# Mutating a minibinder against a GntR-family regulator

Our target was a DNA-binding transcriptional regulator of the GntR family, from Desulfofustis glycolicus. The site combined a largely hydrophobic patch of helices and loops with nearby strands, including one rich in histidine and tyrosine near the target's C-terminus.

The target sequence: MRQVAYDWLKKQIITLDFPMGSCLVENTLCRDLGMGRTPIREALQQLAAEGLVTILPRKGIFVSNINFTDFENLIEVRIMLETHVVRRLARNRMLVGGVDPDRLEQIRALFDNVAELVEAGDIDALLVIERKFHQGLVALLNNPLLDDLAEHIFDLVTRTWYLSFKNRTKQDLAETLQENLDVFEKVCQGDAQAAEDAIVEHVMNFRSKVFHQPNVHYYHHP

The starting minibinder, 87 residues long: VRAYLYKDGTLIIQLDDDDDEEFVFDYSDLFRKHSPNTEDFWRELALDLFFFLLLNGADDFTVSFDDDDPVDVEIVFDDGDLYIYFD

This is the structural model for those sequences.
């Protein structure tokens, strides 16, 4: 019951079906999910502990914001996590019993229809590919603790991925998905340094597409 | 876009003609970090709201802060720069 409520609520939050800053009304959620108050309250408390909702005493429960400081912190963590992942995978590619070829092909197959999806402007499908690519690379290391940490980070990142794809040209979208494929190819070649360099460039390109630190101008009336 | 900032740190944002949608954020920590009549306070608030504005297709908003004297602060994102106008 709580897990079903949690999974459903998390999906609405990370896909922006529930917008940042919107109010989550307990009675409405109970009615919409056909559940009692206890599993809904427990799911909301778990989401609050994970930073996806904010509980304001006497004011209500709200979908958490992603602020600029949080975004910059997420970029730093992504670089730390994803460089480790691609470096380890590139090295494991060279080991006996290294990376399962069928699982590698599943990741490559994510890109089979990217050109058609870009031409159709199917942002939602492209975002699914983006997330599946990054999570898929982590899963190849077969480390359940790393899987859990990565899932949490990518849950927080998913809303910024929507922002980075919104209002982009088809050329920009195609280039972004090509960056993922370039990272993947360097992992498959077993070139750990090249894979690390490619994922850093990919994450920094993502950062620049979402936001550059602005110059700030102040105007005071005399 | 119109926002209302309260002394307890609550920020309420109303998108134009949609009376059903209020968006609520907690900035109580910012009040502990900066005085609201400083440039650092308003810069940090503006940057924290950048992603919300981008998502909703807005590039400016006015914040009404009703302390002892009511003030409006206009915040504008334009061509990669941030402009903050104090009345």
């Amino acid at each position: 019951m709580r897990q079903v409520a949690y999974d459903w609520l998390k999906k609405q939050i990370i896909t922006l079906d529930f917008p940042m800053g919107s109010c989550l009304v307990e009675n409405t959620l109970c009615r919409d999910l056909g559940m009692g108050r206890t599993p809904i309250r427990e799911a909301l408390q778990q989401l609050a502990a994970e930073g996806l909702v904010t509980i304001l005493p006497r004011k209500g429960i709200f979908v958490s914001n992603i602020n600029f400081t949080d975004f910059e912190n997420l970029i730093e963590v992504r670089i730390m996590l994803e460089t480790h992942v691609v470096r380890r995978l590139a090295r494991n590619r060279m080991l006996v019993g290294g990376v399962d070829p069928d699982r590698l092909e599943q990741i490559r197959a994510l890109f089979d229809n990217v050109a058609e999806l870009v031409e159709a402007g199917d942002i939602d499908a492209l975002l699914v590919i983006e997330r599946k690519f990054h999570q898929g690379l982590v899963a190849l290391l077969n480390n359940p603790l790393l899987d859990d940490l990565a899932e949490h980070i990518f849950d927080l990142v998913t809303r910024t991925w929507y922002l980075s794809f919104k209002n982009r040209t088809k050329q920009d979208l195609a280039e972004t998905l090509q960056e993922n494929l370039d990272v993947f190819e360097k992992v498959c070649q077993g070139d750990a340094q090249a894979a690390e360099d490619a994922i850093v460039e990919h994450v920094m390109n993502f950062r620049s597409k979402v936001f550059h630190q602005p110059n700030v101008h102040y105007y005071h009336h005399p | 876009v119109r926002a209302y900032l309260y002394k307890d740190g609550t920020l309420i944002i109303q998108l134009d003609d949609d009376d059903d949608e209020e968006f609520v954020f907690d900035y109580s920590d910012l009040f502990r970090k900066h005085s609201p009549n400083t440039e650092d306070f308003w810069r940090e608030l503006a940057l924290d709201l950048f992603f919300f504005l981008l998502l909703n297709g807005a590039d400016d908003f006015t914040v009404s802060f009703d302390d002892d004297d009511p003030v409006d602060v206009e915040i504008v994102f334009d061509d990669g720069d941030l402009y903050i106008y104090f009345d």

All the structures and outcomes here were computed predictions, and none was tested by experiment.

Let's get oriented. In the starting model, the binder's third strand lay against the target loop around Gly21, and its second helix faced target residues such as Leu163 and Phe211. Its sixth strand paired, backbone to backbone, with the target from Asn215 to His221. Each step mutated the best design so far, which we'll call the baseline.

## Ile84Leu

We began with Ile84Leu, in the binder's sixth strand, and predicted affinity was essentially unchanged. Like isoleucine, leucine rested against target Tyr218, and the backbone hydrogen bonds to target His217 and Tyr219 persisted. Either hydrophobic shape seemed to fit, and the starting design remained the baseline.

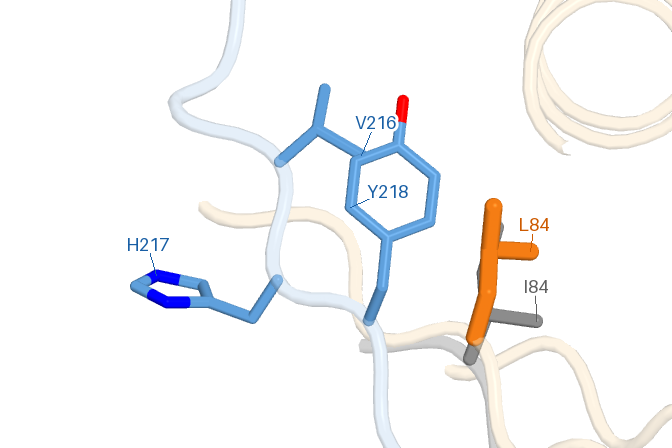
Ile84Leu beside target Val216, His217 and Tyr218, with the old side chain in gray, the new one in orange and target residues in blue. These views use one predicted model apiece and draw its polar contacts as dashes; the discussion ignores those that don't recur across predictions.

## Leu47Met and Leu55Ile

With Leu47Met and Leu55Ile, both in the second helix, the modelled interaction got weaker. Met47 kept leucine's partners and added target Gln213. Ile55, however, lost target Met20 and a backbone hydrogen bond to Lys166, while binder Phe51 lost target Asn67 and Phe211. Isoleucine branches close to the backbone and may have sat awkwardly in the helix, but we couldn't separate the two mutations.

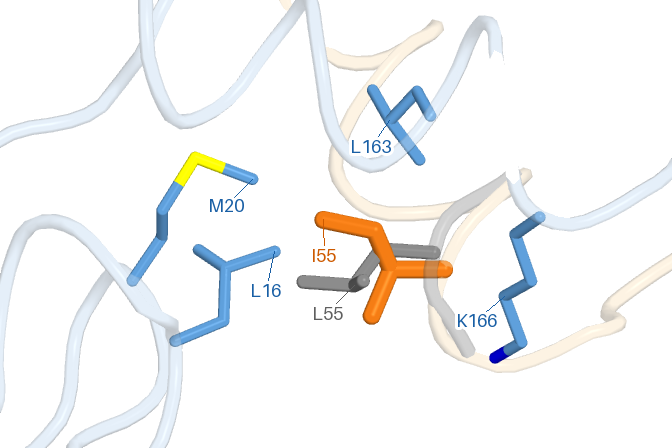
Leu55Ile with target Leu16, Met20, Leu163 and Lys166.

## Arg43Val and Ile84Arg

Pairing Arg43Val in the second helix with Ile84Arg made predicted affinity far lower. Arg43 had touched target Val216, and Ile84 target Tyr218. The variant could not be placed reliably, so we had no new contacts to read. A charge in place of hydrophobic Ile84 may have been costly, as may the shorter side chain at position 43.

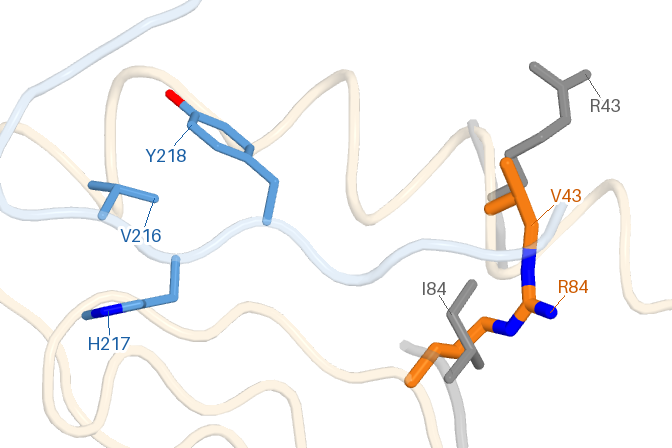
Ile84Arg and Arg43Val with target Val216, His217 and Tyr218.

## Phe25Val

Phe25Val, in the third strand, made the modelled interface deteriorate sharply. The phenylalanine had nestled against target Met20, Gly21 and Asn65, and with valine no trustworthy arrangement of the complex emerged. Here a single mutation was responsible, probably because valine was too small to cover the surface that the ring had spanned.

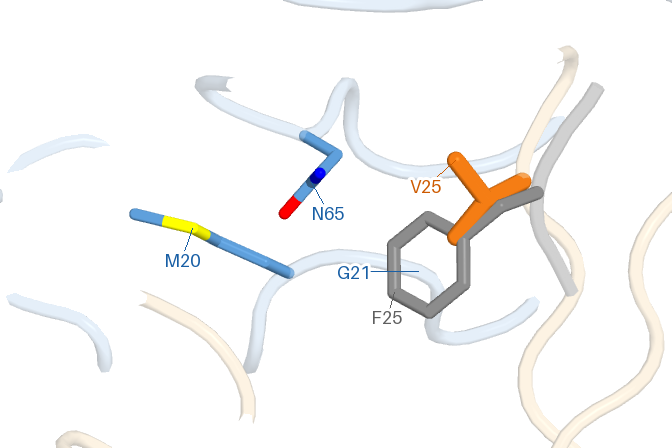
Phe25Val beside target Met20, Gly21 and Asn65.

## Phe23Leu

On the same strand, Phe23Leu left the modelled interaction about as strong as before. Leucine kept target Gly21 and Ser22 but lost Pro19, and binder Leu54 slipped from target Leu163. This ring apparently mattered much less than the one at position 25. The baseline stayed put.

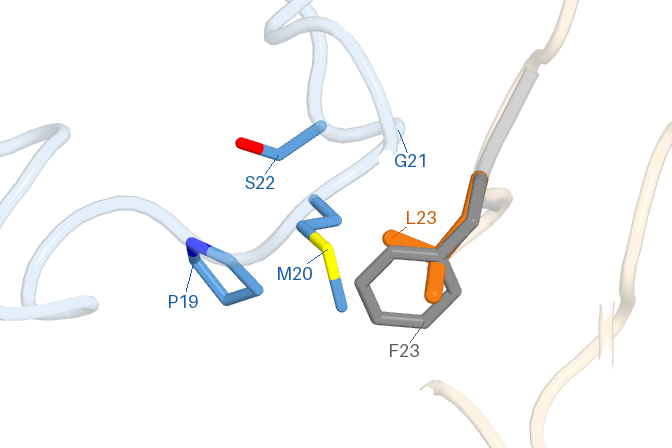
Phe23Leu along target Pro19, Met20, Gly21 and Ser22.

## Leu82Ile

Predicted affinity held steady with Leu82Ile, in the sixth strand. Both side chains lay against target Pro214 and Val216, with backbone pairing to Asn215 and His217 intact. Binder Asp81 gained contact with target Asn215, and binder Ile84 with target Val216, but these brought no evident benefit and the mutation was not kept.

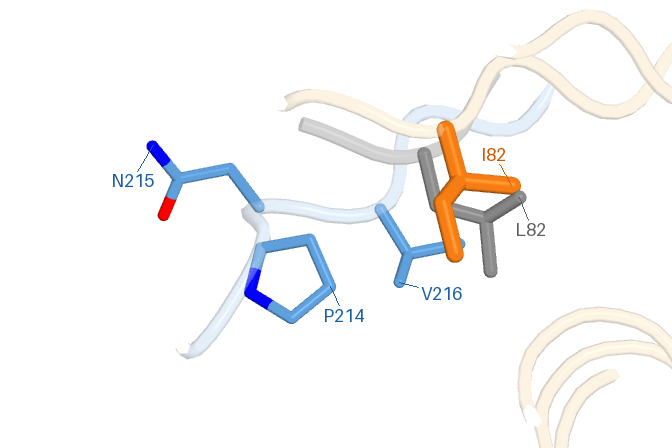
Leu82Ile with target Pro214, Asn215 and Val216.

## Phe23Met and Glu39Ile

Next came Phe23Met with Glu39Ile, and the modelled interface deteriorated. Met23 touched only target Gly21, giving up Pro19 and Ser22. In the second helix, Ile39 still met target Tyr218 but could not replace glutamate's hydrogen bond to His220. That polar loss was a plausible cause, though either mutation could have contributed.

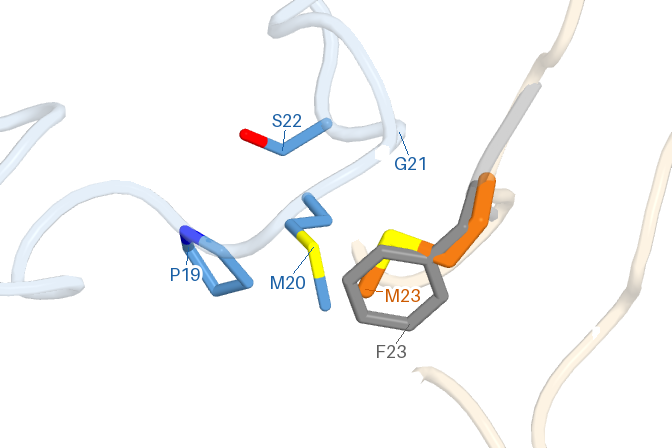
Phe23Met along target Pro19, Met20, Gly21 and Ser22.

## Glu39Trp and Asp81Leu

The modelled interaction got much weaker with Glu39Trp and Asp81Leu. Each acid had hydrogen-bonded to a target histidine: Glu39 to His220, and Asp81, on the sixth strand, to His217. Trading both for hydrophobic groups may have removed useful polar pairings, but the variant's position was too uncertain to confirm that.

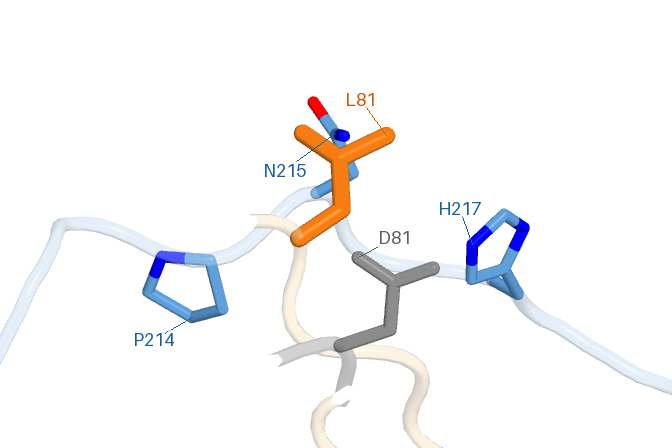
Asp81Leu, with the variant overlaid on the earlier design's pose, near target Pro214, Asn215 and His217.

## Asp87Tyr

Asp87Tyr, at the binder's C-terminus, gave higher predicted affinity. The aspartate had only grazed target His221, whereas tyrosine settled against it. An aromatic ring offers a histidine a broad, flat surface, which probably explained the gain. This design became the baseline.

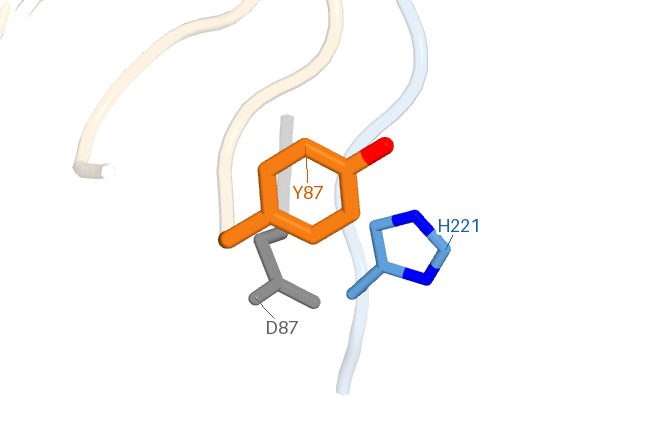
Asp87Tyr next to target His221.

## Leu47Tyr and Phe50Met

Back in the second helix, Leu47Tyr and Phe50Met together improved the modelled interface. In this baseline, Leu47 had touched target Phe211 and Pro214; tyrosine also reached Phe68 and hydrogen-bonded to Gln213. Met50 kept target Phe211 and added Pro214.

Elsewhere, binder Asp81 engaged target Asn215 and binder Ile84 met target Val216, although binder Leu55 lost its hydrogen bond to target Lys166. A polar-tipped ring beside a flexible methionine seemed to suit this partly hydrophobic surface. The credit belonged to the pair, and both were carried forward with Tyr87.

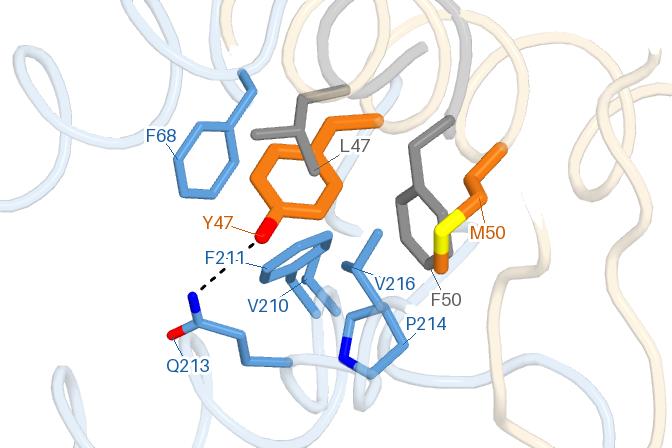
Leu47Tyr and Phe50Met among target Phe68, Val210, Phe211, Gln213, Pro214 and Val216.

## Tyr47Ile and Tyr83His

Predicted affinity was lower after Tyr47Ile and Tyr83His. Ile47 retained the hydrophobic contacts but had no hydroxyl for target Gln213, and binder Met50 and Phe51 lost target Pro214 and Phe68, respectively. On the sixth strand, His83 gained packing and a hydrogen bond with target Tyr219. Those and other new contacts apparently failed to offset the losses, though neither mutation was tested alone.

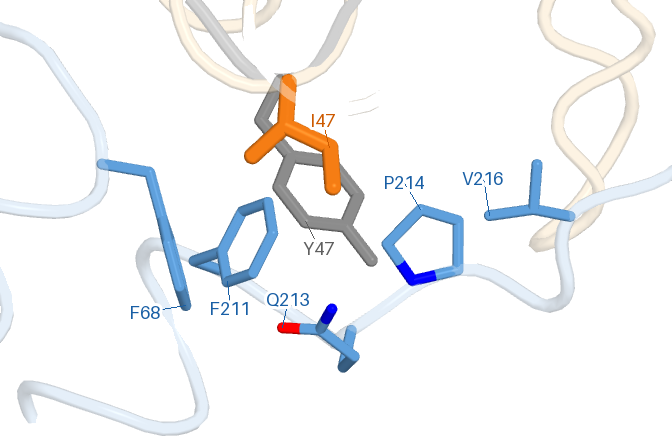
Tyr47Ile with target Phe68, Phe211, Gln213, Pro214 and Val216.

## Lys33Arg

Lys33Arg, in the first helix, made no real difference to the modelled interaction. Both positively charged side chains merely brushed target Thr69, so there was presumably little to gain or lose. The baseline kept its lysine.

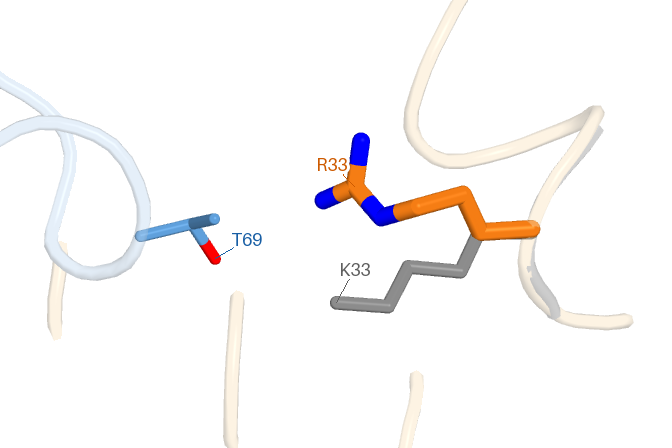
Lys33Arg near target Thr69.

## Glu39Tyr and Leu54Ala

When Glu39Tyr and Leu54Ala entered the second helix together, the modelled interface deteriorated. Tyr39 touched target Tyr218 and hydrogen-bonded to His220, but no longer packed against that histidine. Ala54, like the leucine, hardly reached target Leu163 and Lys166. Farther off, binder Met50 lost target Pro214, binder Phe51 lost target Phe211, and binder Asp81 lost its hydrogen bond to the backbone of target Asn215.

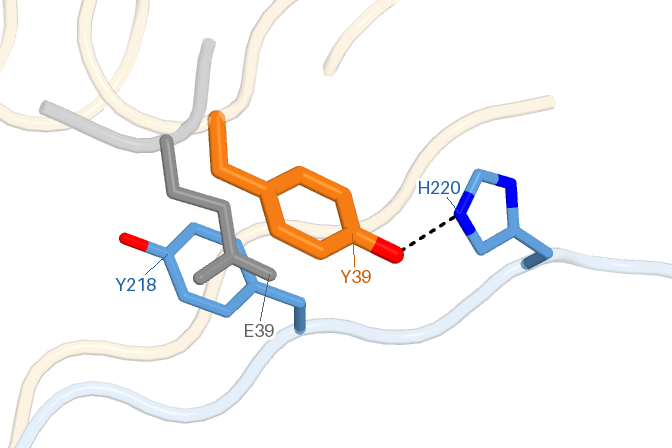
Glu39Tyr with target Tyr218 and His220.

## Glu39Tyr

Glu39Tyr on its own also lowered predicted affinity, so the alanine was not needed for a decline. Again the hydrogen bond to target His220 survived while the packing against it disappeared, and binder Asp81 stopped packing against target Asn215. Keeping a hydrogen bond was evidently not enough. Glutamate's charge or slimmer shape may have suited the histidine better.

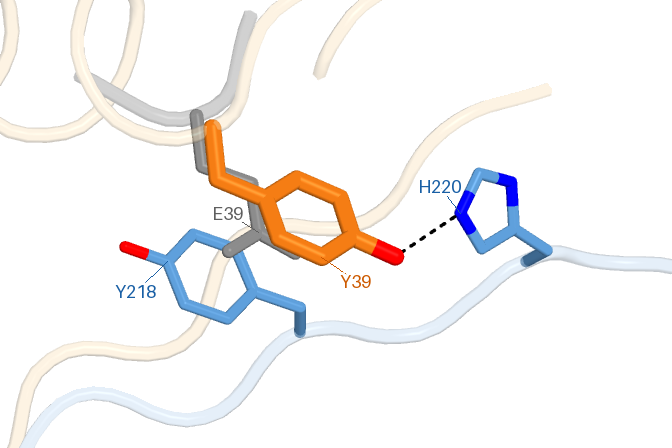
The single mutation Glu39Tyr beside target Tyr218 and His220.

## Phe23Tyr

With Phe23Tyr, predicted affinity stayed about level. In this baseline Phe23 rested only on target Gly21, and tyrosine did the same. Its hydroxyl found no partner on the target, and the mutation was left behind.

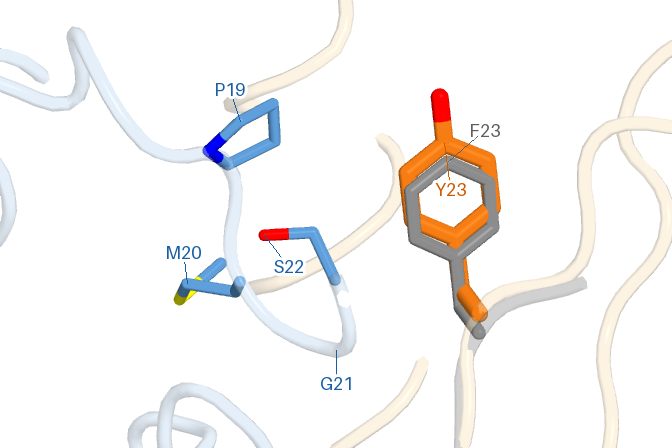
Phe23Tyr along target Pro19, Met20, Gly21 and Ser22.

## Met50Leu and Ile84Leu

Combining Met50Leu with Ile84Leu made the modelled interaction far weaker. Leu50 kept target Phe211 but lost Pro214, while Leu84 kept its backbone pairing but lost target Val216. Binder Phe51 also lost target Leu163, although binder Phe23 regained target Pro19. Because Ile84Leu had been neutral earlier, suspicion fell on Met50Leu or the combination, but that earlier step had used a different baseline.

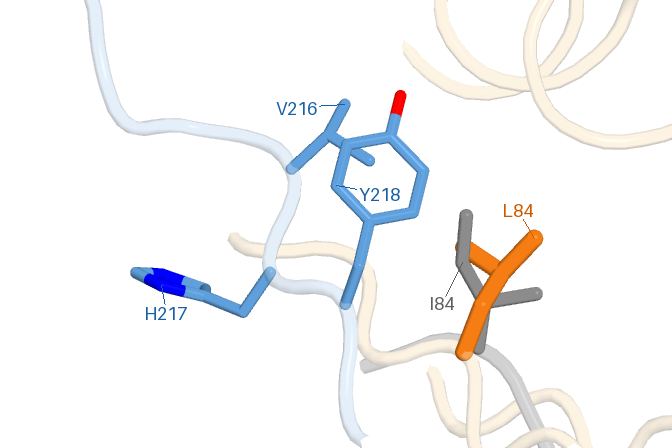
Ile84Leu with target Val216, His217 and Tyr218.

## The resulting design and the target's preferences

The best design carried Leu47Tyr, Phe50Met and Asp87Tyr. Its predicted affinity was far higher than the starting design's, and its interface was modelled with confidence.

Its sequence: VRAYLYKDGTLIIQLDDDDDEEFVFDYSDLFRKHSPNTEDFWRELAYDLMFFLLLNGADDFTVSFDDDDPVDVEIVFDDGDLYIYFY

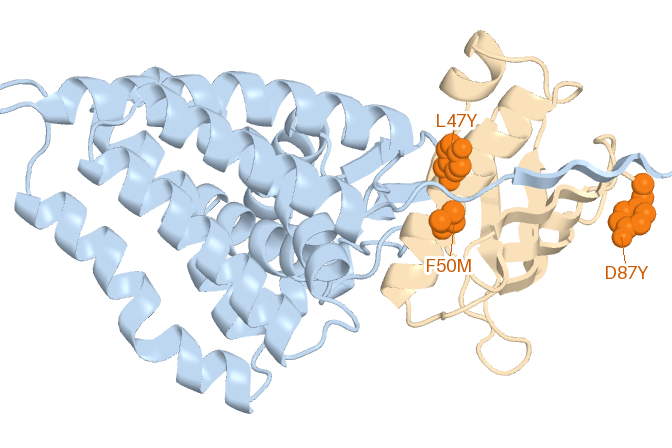
The whole final complex, with the target in pale blue, the binder in pale orange and side chains that differ from the start as orange spheres.

So what did this target want? The predictions favored a binder strand paired with its C-terminal stretch, with branched hydrophobic side chains at binder positions 82 and 84, and a tyrosine at 87 against target His221. Along the binder's helix they favored Tyr47 together with Met50, covering target Phe211 and Pro214 and offering a hydroxyl to Gln213. Binder Phe51 and Leu55 covered the adjoining hydrophobic surface, though neither was mutated alone. The predictions also favored a large ring at binder position 25, over target Met20 and Gly21, and glutamate at binder position 39, facing target His220.

There was some freedom at binder position 23, which accepted leucine or tyrosine, and at 33, which accepted arginine. The clearest things to avoid were shrinking Phe25 to valine and replacing Glu39 with tyrosine. More tentatively, because those mutations came in pairs, the predictions disfavored hydrophobic replacements for the acids at binder positions 39 and 81, arginine at 84, isoleucine at 47 or 55, and leucine at 50.